Client: What is the target, and where does the binder sit on it?

Consultant: It is an archaeal PRC-barrel domain-containing protein. The site combines an exposed strand edge, a hydrophobic patch and several acidic loop residues. Every structure and binding outcome here comes from computation rather than experiment.

Client: The target sequence is: MSDNPRASEIIEKTVVSEEHGKKYGTIDDISFVSDTGELMNLLITDTTQHLDENKLQEDRRGRSIIPFSAVRSVGDFVIVTEDDIM

The starting design, a 70-residue minibinder, is: SIVILSNPEEFEEFLREKGVEGFKKLKEKNPELAEKSLKIYKSLLKSFKKKGIDVSEAKKVVKEIEKILN

Predicted structure:
Amino acid sequence: MSDNPRASEIIEKTVVSEEHGKKYGTIDDISFVSDTGELMNLLITDTTQHLDENKLQEDRRGRSIIPFSAVRSVGDFVIVTEDDIM
Amino acid sequence: SIVILSNPEEFEEFLREKGVEGFKKLKEKNPELAEKSLKIYKSLLKSFKKKGIDVSEAKKVVKEIEKILN
Repeated sequence: MSDNPRASEIIEKTVVSEEHGKKYGTIDDISFVSDTGELMNLLITDTTQHLDENKLQEDRRGRSIIPFSAVRSVGDFVIVTEDDIM
Repeated sequence: SIVILSNPEEFEEFLREKGVEGFKKLKEKNPELAEKSLKIYKSLLKSFKKKGIDVSEAKKVVKEIEKILN
């Protein structure tokens, strides 16, 4: 049987805050350093006012940028620490 | 250089050319991020396979990377 795509794929997962469970948006893509494979940033779409009020940097396509170092866990949701999202 | 993971050609090229050596450096720099990154690499290969992309070479590299963590 095929895997459950939502359980096995990070693209399209919802990002929420660890501290307050605030929904931030949806992962559209992830950037990485091609020399090392280091994951750099989550690229977020469908952002909420909880994320928009932080006035984060955006990429050329207007997606909000969250550094991967803010990620605490990956499951049905991607959990990030509020202090590290800038 | 910085590239996006949803581009299968660039990710597979990274894995083929530099994957094992790049991962060793990542593990030295930040072991916690290395563990999380491996889970994401595996997730991306599953997504590429569902889209009909041949991931056989990339999977071999990811298996070698897994041995580095064990």

How do they meet?

Consultant: The binder's N-terminal loop lies along the strand, with Val3 and Leu5 making backbone hydrogen bonds to target Phe32 and Ile30. On the binder's first helix, Phe11 and Phe14 also touch Phe32. Its second helix sets Ile40 against target Ile10, Ile30, Leu39 and Phe68. This is our working design until a variant improves on it.

Client: Explain briefly how L5F/F14Y/K18A changes binding.

Consultant: It is predicted to erode binding, and the variant has no reliable pose. It enlarges Leu5 at the strand, adds a hydroxyl to Phe14 and removes Lys18's salt bridge to target Asp35. Any of these could be responsible.

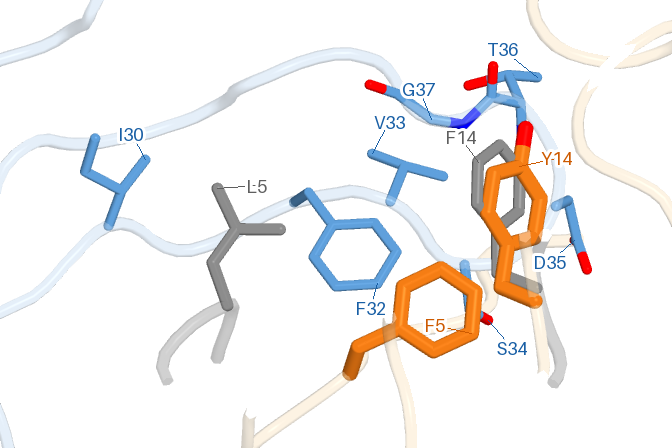
L5F and F14Y are overlaid on the earlier pose, with old side chains gray, new ones orange and target residues, including Ile30, Phe32 and Asp35, blue. The close-ups each come from a single predicted structure, whose polar contacts are dashed; only those that persist from model to model count as bonds in the text.

Client: If we make L26N/K29Y/K36Y, do we lose affinity?

Consultant: Yes, predicted affinity falls. Binder Leu26 and Lys29 have little contact to lose, whereas Lys36 lies against target Phe68 and hydrogen-bonds to the Val71 backbone. That makes K36Y a suspect, but it is not isolated, and the new contacts are uncertain.

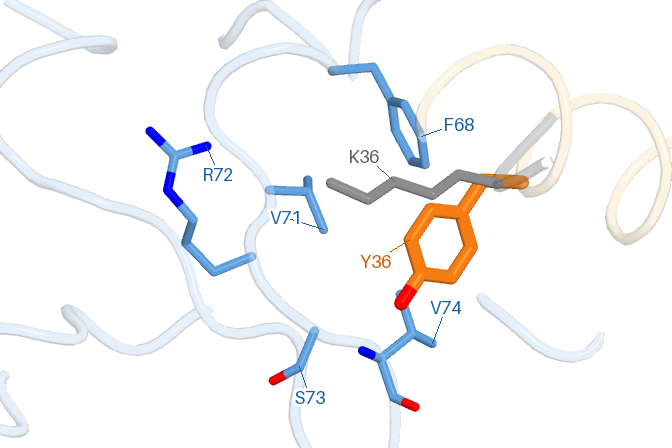
K36Y is shown with target Phe68, Val71 and Arg72.

Client: Is I4Y/F14Y/S47Y favourable or unfavourable for binding?

Consultant: Neither; it looks neutral in the prediction and is not kept. Tyr4 adds target Ser31 and Leu43 to the Asp29 contact, while Tyr14 keeps Phe32 but leaves the Asp35 to Gly37 loop. Tyr47 touches target Glu9, as serine does. Gains and losses may cancel.

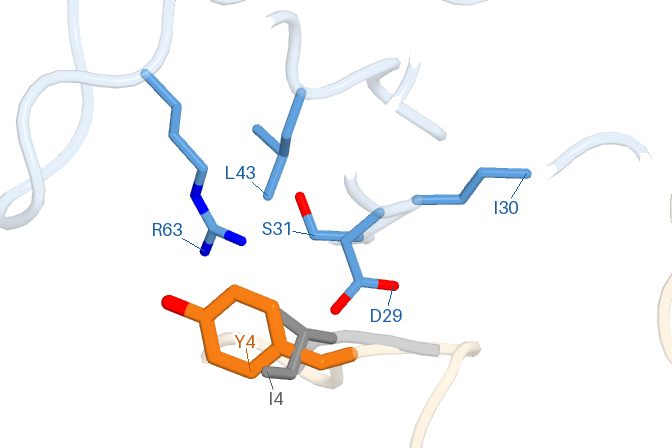
I4Y is shown with target Asp29, Ser31 and Leu43.

Client: Comment on whether F11V/F14S/K50M favours or disfavours binding.

Consultant: It disfavours binding in the model, leaving no dependable pose. The binder gives up two aromatic rings against target Phe32 and a salt bridge to Glu9, so lost packing and lost charge pairing may both contribute.

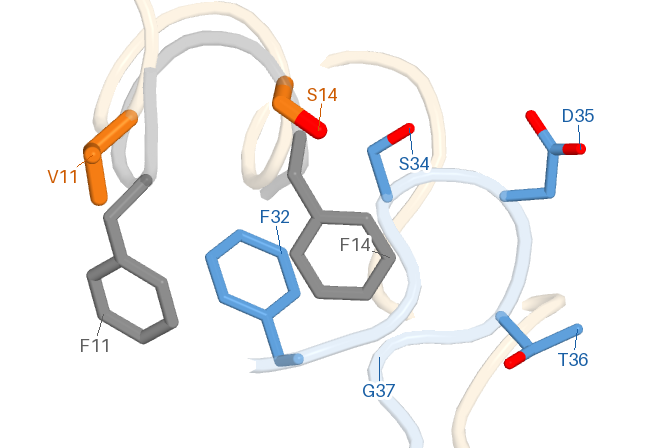
F11V and F14S are overlaid on the earlier pose near target Phe32 and Asp35.

Client: How does G22L change binding?

Consultant: It erodes predicted binding. Gly22, in the binder's first helix, only grazes target Thr36. Leucine may crowd that loop or disturb the binder's fold, though the variant's placement is too uncertain to tell.

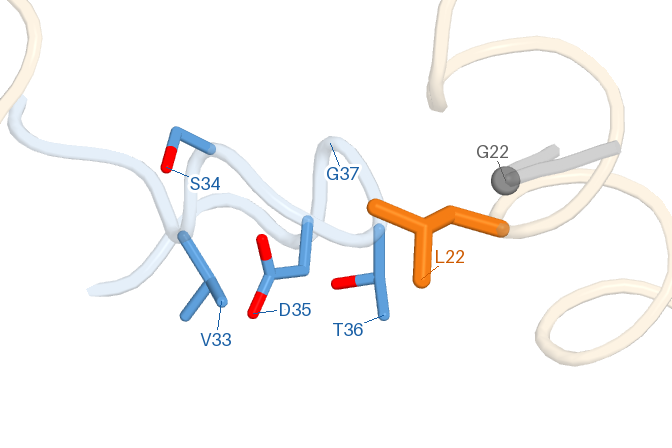
G22L is overlaid on the earlier pose near target Asp35, Thr36 and Gly37.

Client: If we make I40Y, do we lose affinity?

Consultant: Yes, computed affinity falls. Binder Ile40 nestles among four hydrophobic target side chains, and no trustworthy pose emerges with tyrosine. Its long ring and polar hydroxyl probably fit that space poorly.

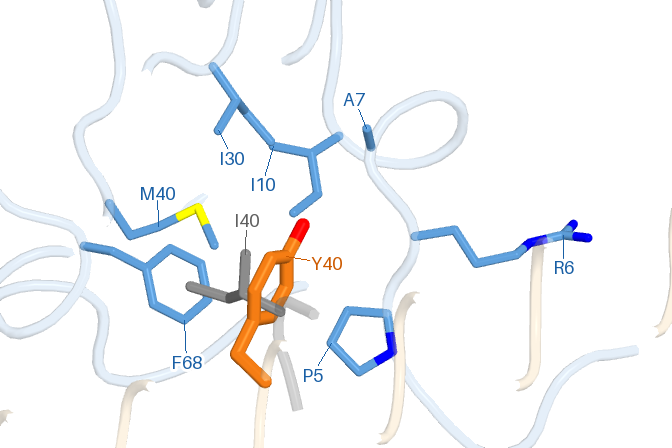
I40Y is shown with target Ile10, Ile30 and Phe68.

Client: State whether I4L is favourable or unfavourable.

Consultant: Favourable, by prediction, so it enters the working design. Leu4 keeps the contact with target Asp29 and adds Ser31. Elsewhere, binder Lys36 gains packing against Val71 and Arg72, and Ile40 against Val74. Moving the side chain's branch outward may help the loop settle along the strand.

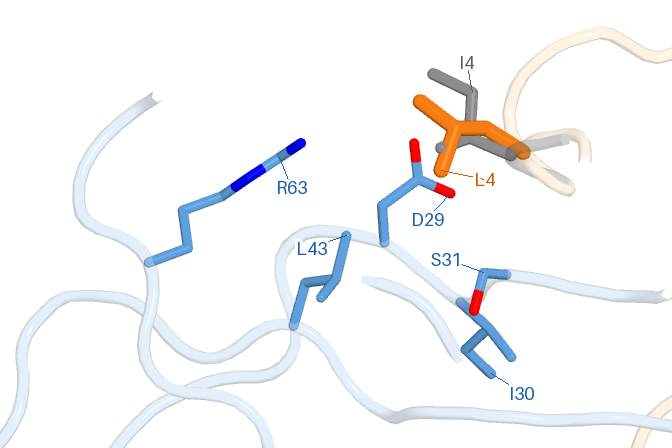
I4L is shown with target Asp29, Ile30 and Ser31.

Client: Does F14K favour or disfavour binding?

Consultant: It strongly disfavours predicted binding. In the working design, Phe14 covers target Asp35, Thr36 and Gly37; with lysine, the binder cannot be placed reliably. A flexible, charged chain seems a poor substitute for a broad ring, even beside an aspartate.

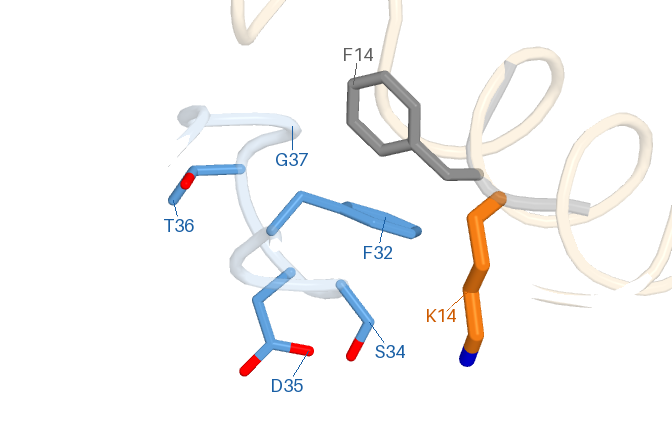
F14K is overlaid on the earlier pose near target Asp35, Thr36 and Gly37.

Client: Explain how L5F alone changes binding.

Consultant: It sharply erodes modelled binding, and no clear pose remains. Leu5 pairs its backbone with target Ile30 while its side chain fits among Ile30, Phe32 and Leu39. A rigid ring may push the backbones apart, which could also explain the result for L5F/F14Y/K18A.

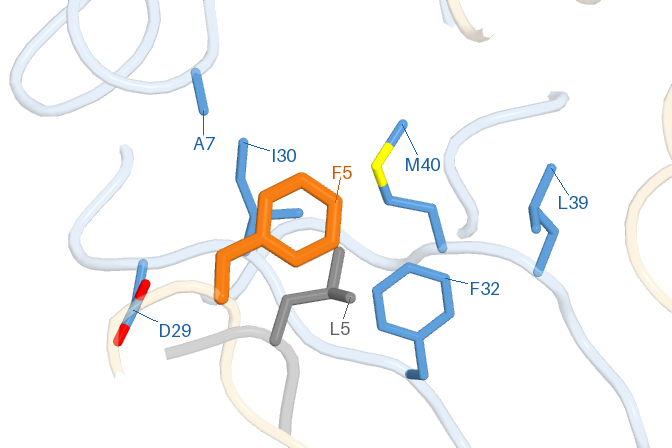
L5F is shown with target Ile30, Phe32 and Leu39.

Client: If we make L5R/F11S/F14D, do we lose affinity?

Consultant: Yes, predicted affinity falls steeply, without a credible pose. Three hydrophobic residues covering the target's Phe32 region become polar or charged. Lost packing is a likely cause, and binder Asp14 might also repel target Asp35, but their shares cannot be separated.

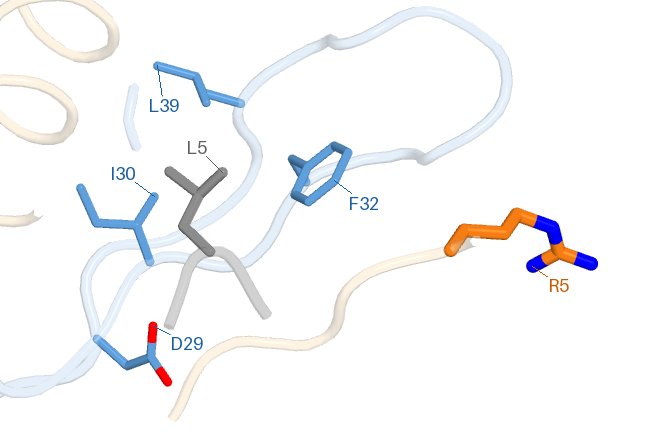
L5R is overlaid on the earlier pose near target Ile30, Phe32 and Leu39.

Client: Is S6V/F11V/S47Y favourable or unfavourable?

Consultant: Very unfavourable in the prediction, with the new contacts unresolved. Val6 lacks the hydroxyl that serine offers target Asp29, and Val11 lacks the ring that meets Phe32. S47Y, beside target Glu9, also appears in the neutral variant, so suspicion leans toward the other two substitutions.

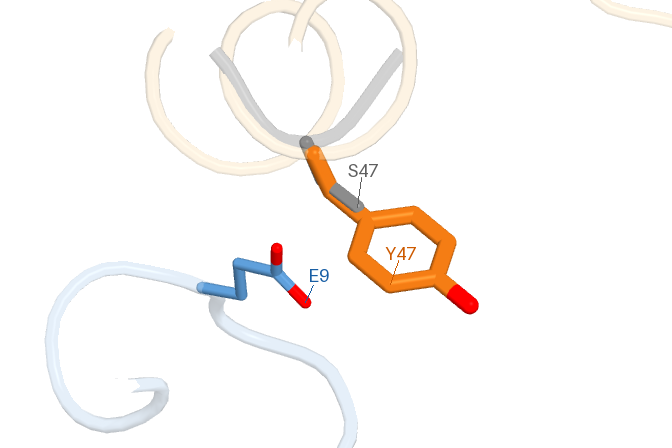
S47Y is overlaid on the earlier pose beside target Glu9.

Client: Comment on whether K36D favours or disfavours binding.

Consultant: It is expected to disfavour binding. Lys36 stretches along target Phe68, Val71 and Arg72 and hydrogen-bonds to the Val71 backbone. The variant's pose is uncertain, but aspartate is short and cannot donate that bond, so it probably replaces neither role.

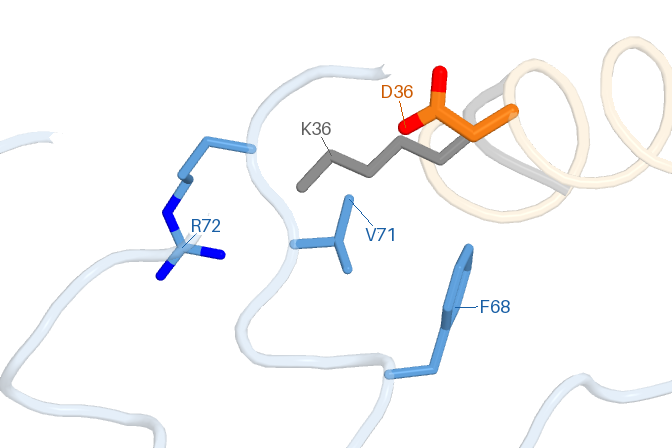
K36D is shown with target Phe68, Val71 and Arg72.

Client: How does V3Y change binding?

Consultant: It boosts predicted binding and joins I4L in the working design. Like valine, Tyr3 pairs its backbone with target Phe32 and touches Phe32 and Ser34. Binder Ile2 gains target Val33 and Met40, and Leu26 gains Glu38, while Lys36 loses some packing. The benefit may be indirect, since position 3 keeps the same partners.

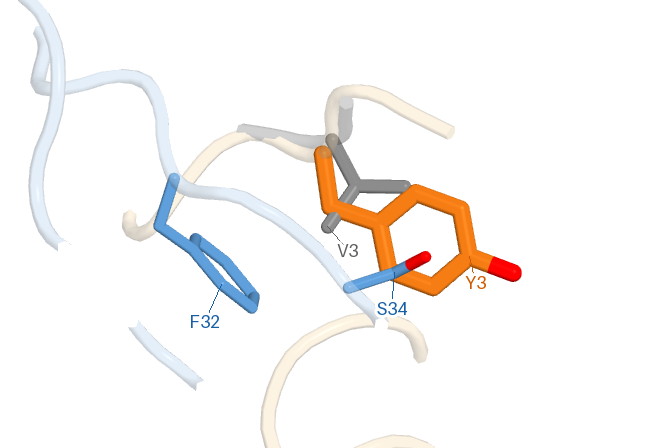
V3Y is shown with target Phe32 and Ser34.

Client: If we make K50R, do we lose affinity?

Consultant: No, computed affinity is about the same. Lys50, on the second helix, has no persistent contact in this working design, whereas arginine hydrogen-bonds to target Ser8 and forms a salt bridge with Glu9. Competition from water may limit their value. Lysine stays.

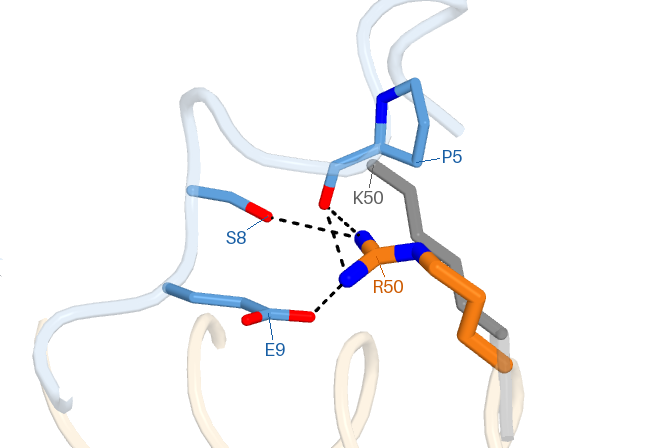
K50R is shown with target Pro5, Ser8 and Glu9.

Client: State whether E10K/I40V/S47R is favourable or unfavourable.

Consultant: Favourable in the model, and all three are carried forward. Where Ser47 only brushes target Glu9, Arg47 lies against Glu9 and Ile11 and forms salt bridges with target Glu9 and Glu12. Val40 touches target Phe68 as well as isoleucine's current partners, Ile10 and Leu39. Binder position 10 stays marginal. Arginine is an appealing explanation, but no variant isolates it.

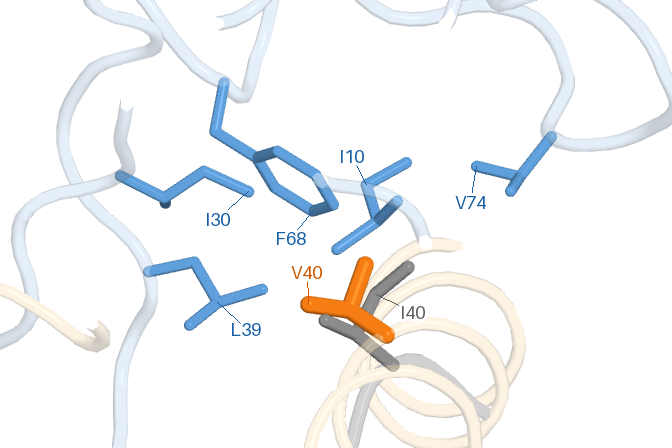
I40V is shown with target Ile10, Leu39 and Phe68.

Client: Does L4Y/K18Y/L33F favour or disfavour binding?

Consultant: It disfavours predicted binding. Tyr4 trades target Asp29 for Leu43, and Phe33 adds Ser69 to the Phe68 contact. Tyr18 touches target Phe32, Ser34 and Glu38 but forfeits the Asp35 salt bridge. Binder Ile2, Leu5 and Phe11 also lose contacts, so the added rings may displace more useful interactions.

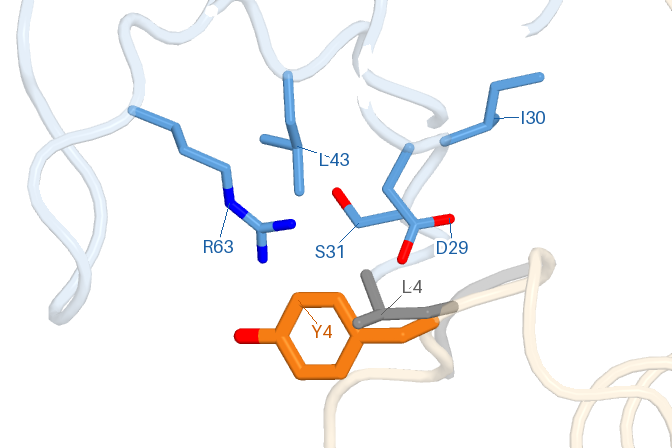
L4Y is shown with target Asp29, Ser31 and Leu43.

Client: How does K50R change binding with Arg47 present?

Consultant: It leaves modelled binding about as is, so lysine stays. Lys50 now already pairs with target Glu9. Arginine keeps that bridge and touches target Arg6, where like charges may offset the extra packing.

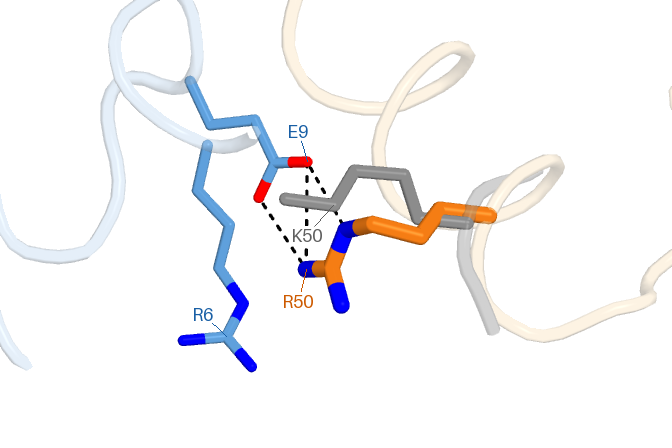
K50R is shown with target Arg6 and Glu9.

Client: If we make E12L in the binder, do we lose affinity?

Consultant: No, we gain predicted affinity, and the substitution is kept. Neither residue at this first-helix position has a lasting target contact, so direct contacts do not explain it. The N-terminal loop does rearrange: Ser1 loses its backbone bonds to target Ser34, Ile2 pairs with Phe32, and Tyr3 meets Ser31.

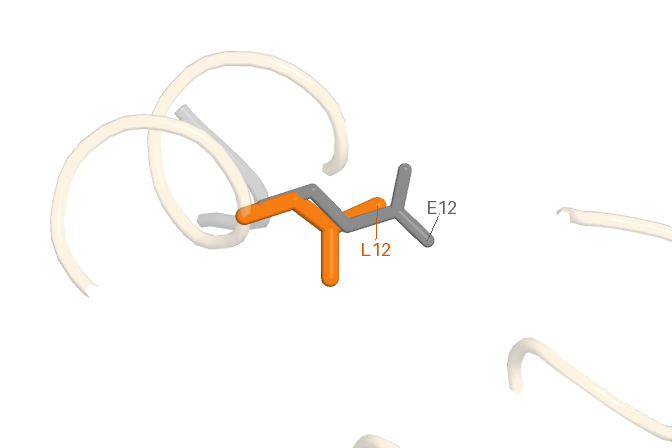
E12L is shown with no target residue near enough to draw.

Client: Which design is best overall?

Consultant: The one carrying V3Y/I4L/E10K/E12L/I40V/S47R, predicted to bind far better than the start and with a confidently modelled interface. Its sequence is: SIYLLSNPEKFLEFLREKGVEGFKKLKEKNPELAEKSLKVYKSLLKRFKKKGIDVSEAKKVVKEIEKILN

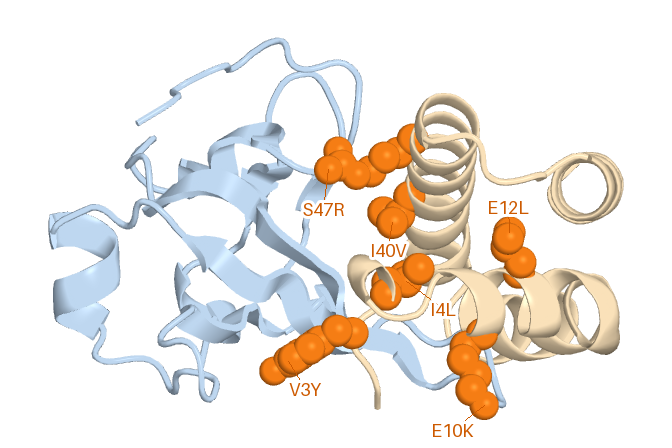
The whole complex shows the target in pale blue, the binder in pale orange and side chains changed from the start as orange spheres.

Client: What does this target want from a binder?

Consultant: The predictions favour backbone pairing with target Phe32 and Ile30, supplied in the best design by Ile2 and Leu4, one position earlier than at the start. That loop does well with tyrosine at 3 and leucine at 4 and 5. On the first helix, they favour aromatic rings at 11 and 14, covering target Phe32 and the Asp35 to Gly37 loop. On the second, they favour a compact aliphatic residue at 40, against target Ile10, Leu39 and Phe68, and lysine at 36, reaching the Val71 backbone.

Around this core, binder Lys18 and Lys29 pair with target Asp35 and Glu38, and Arg47 and Lys50 with Glu9, though arginine at 50 brings no clear gain. The predictions argue against phenylalanine at 5, lysine at 14, leucine at 22, aspartate at 36 and tyrosine at 40. Overall, they favour a snug hydrophobic centre with positive charges at its rim.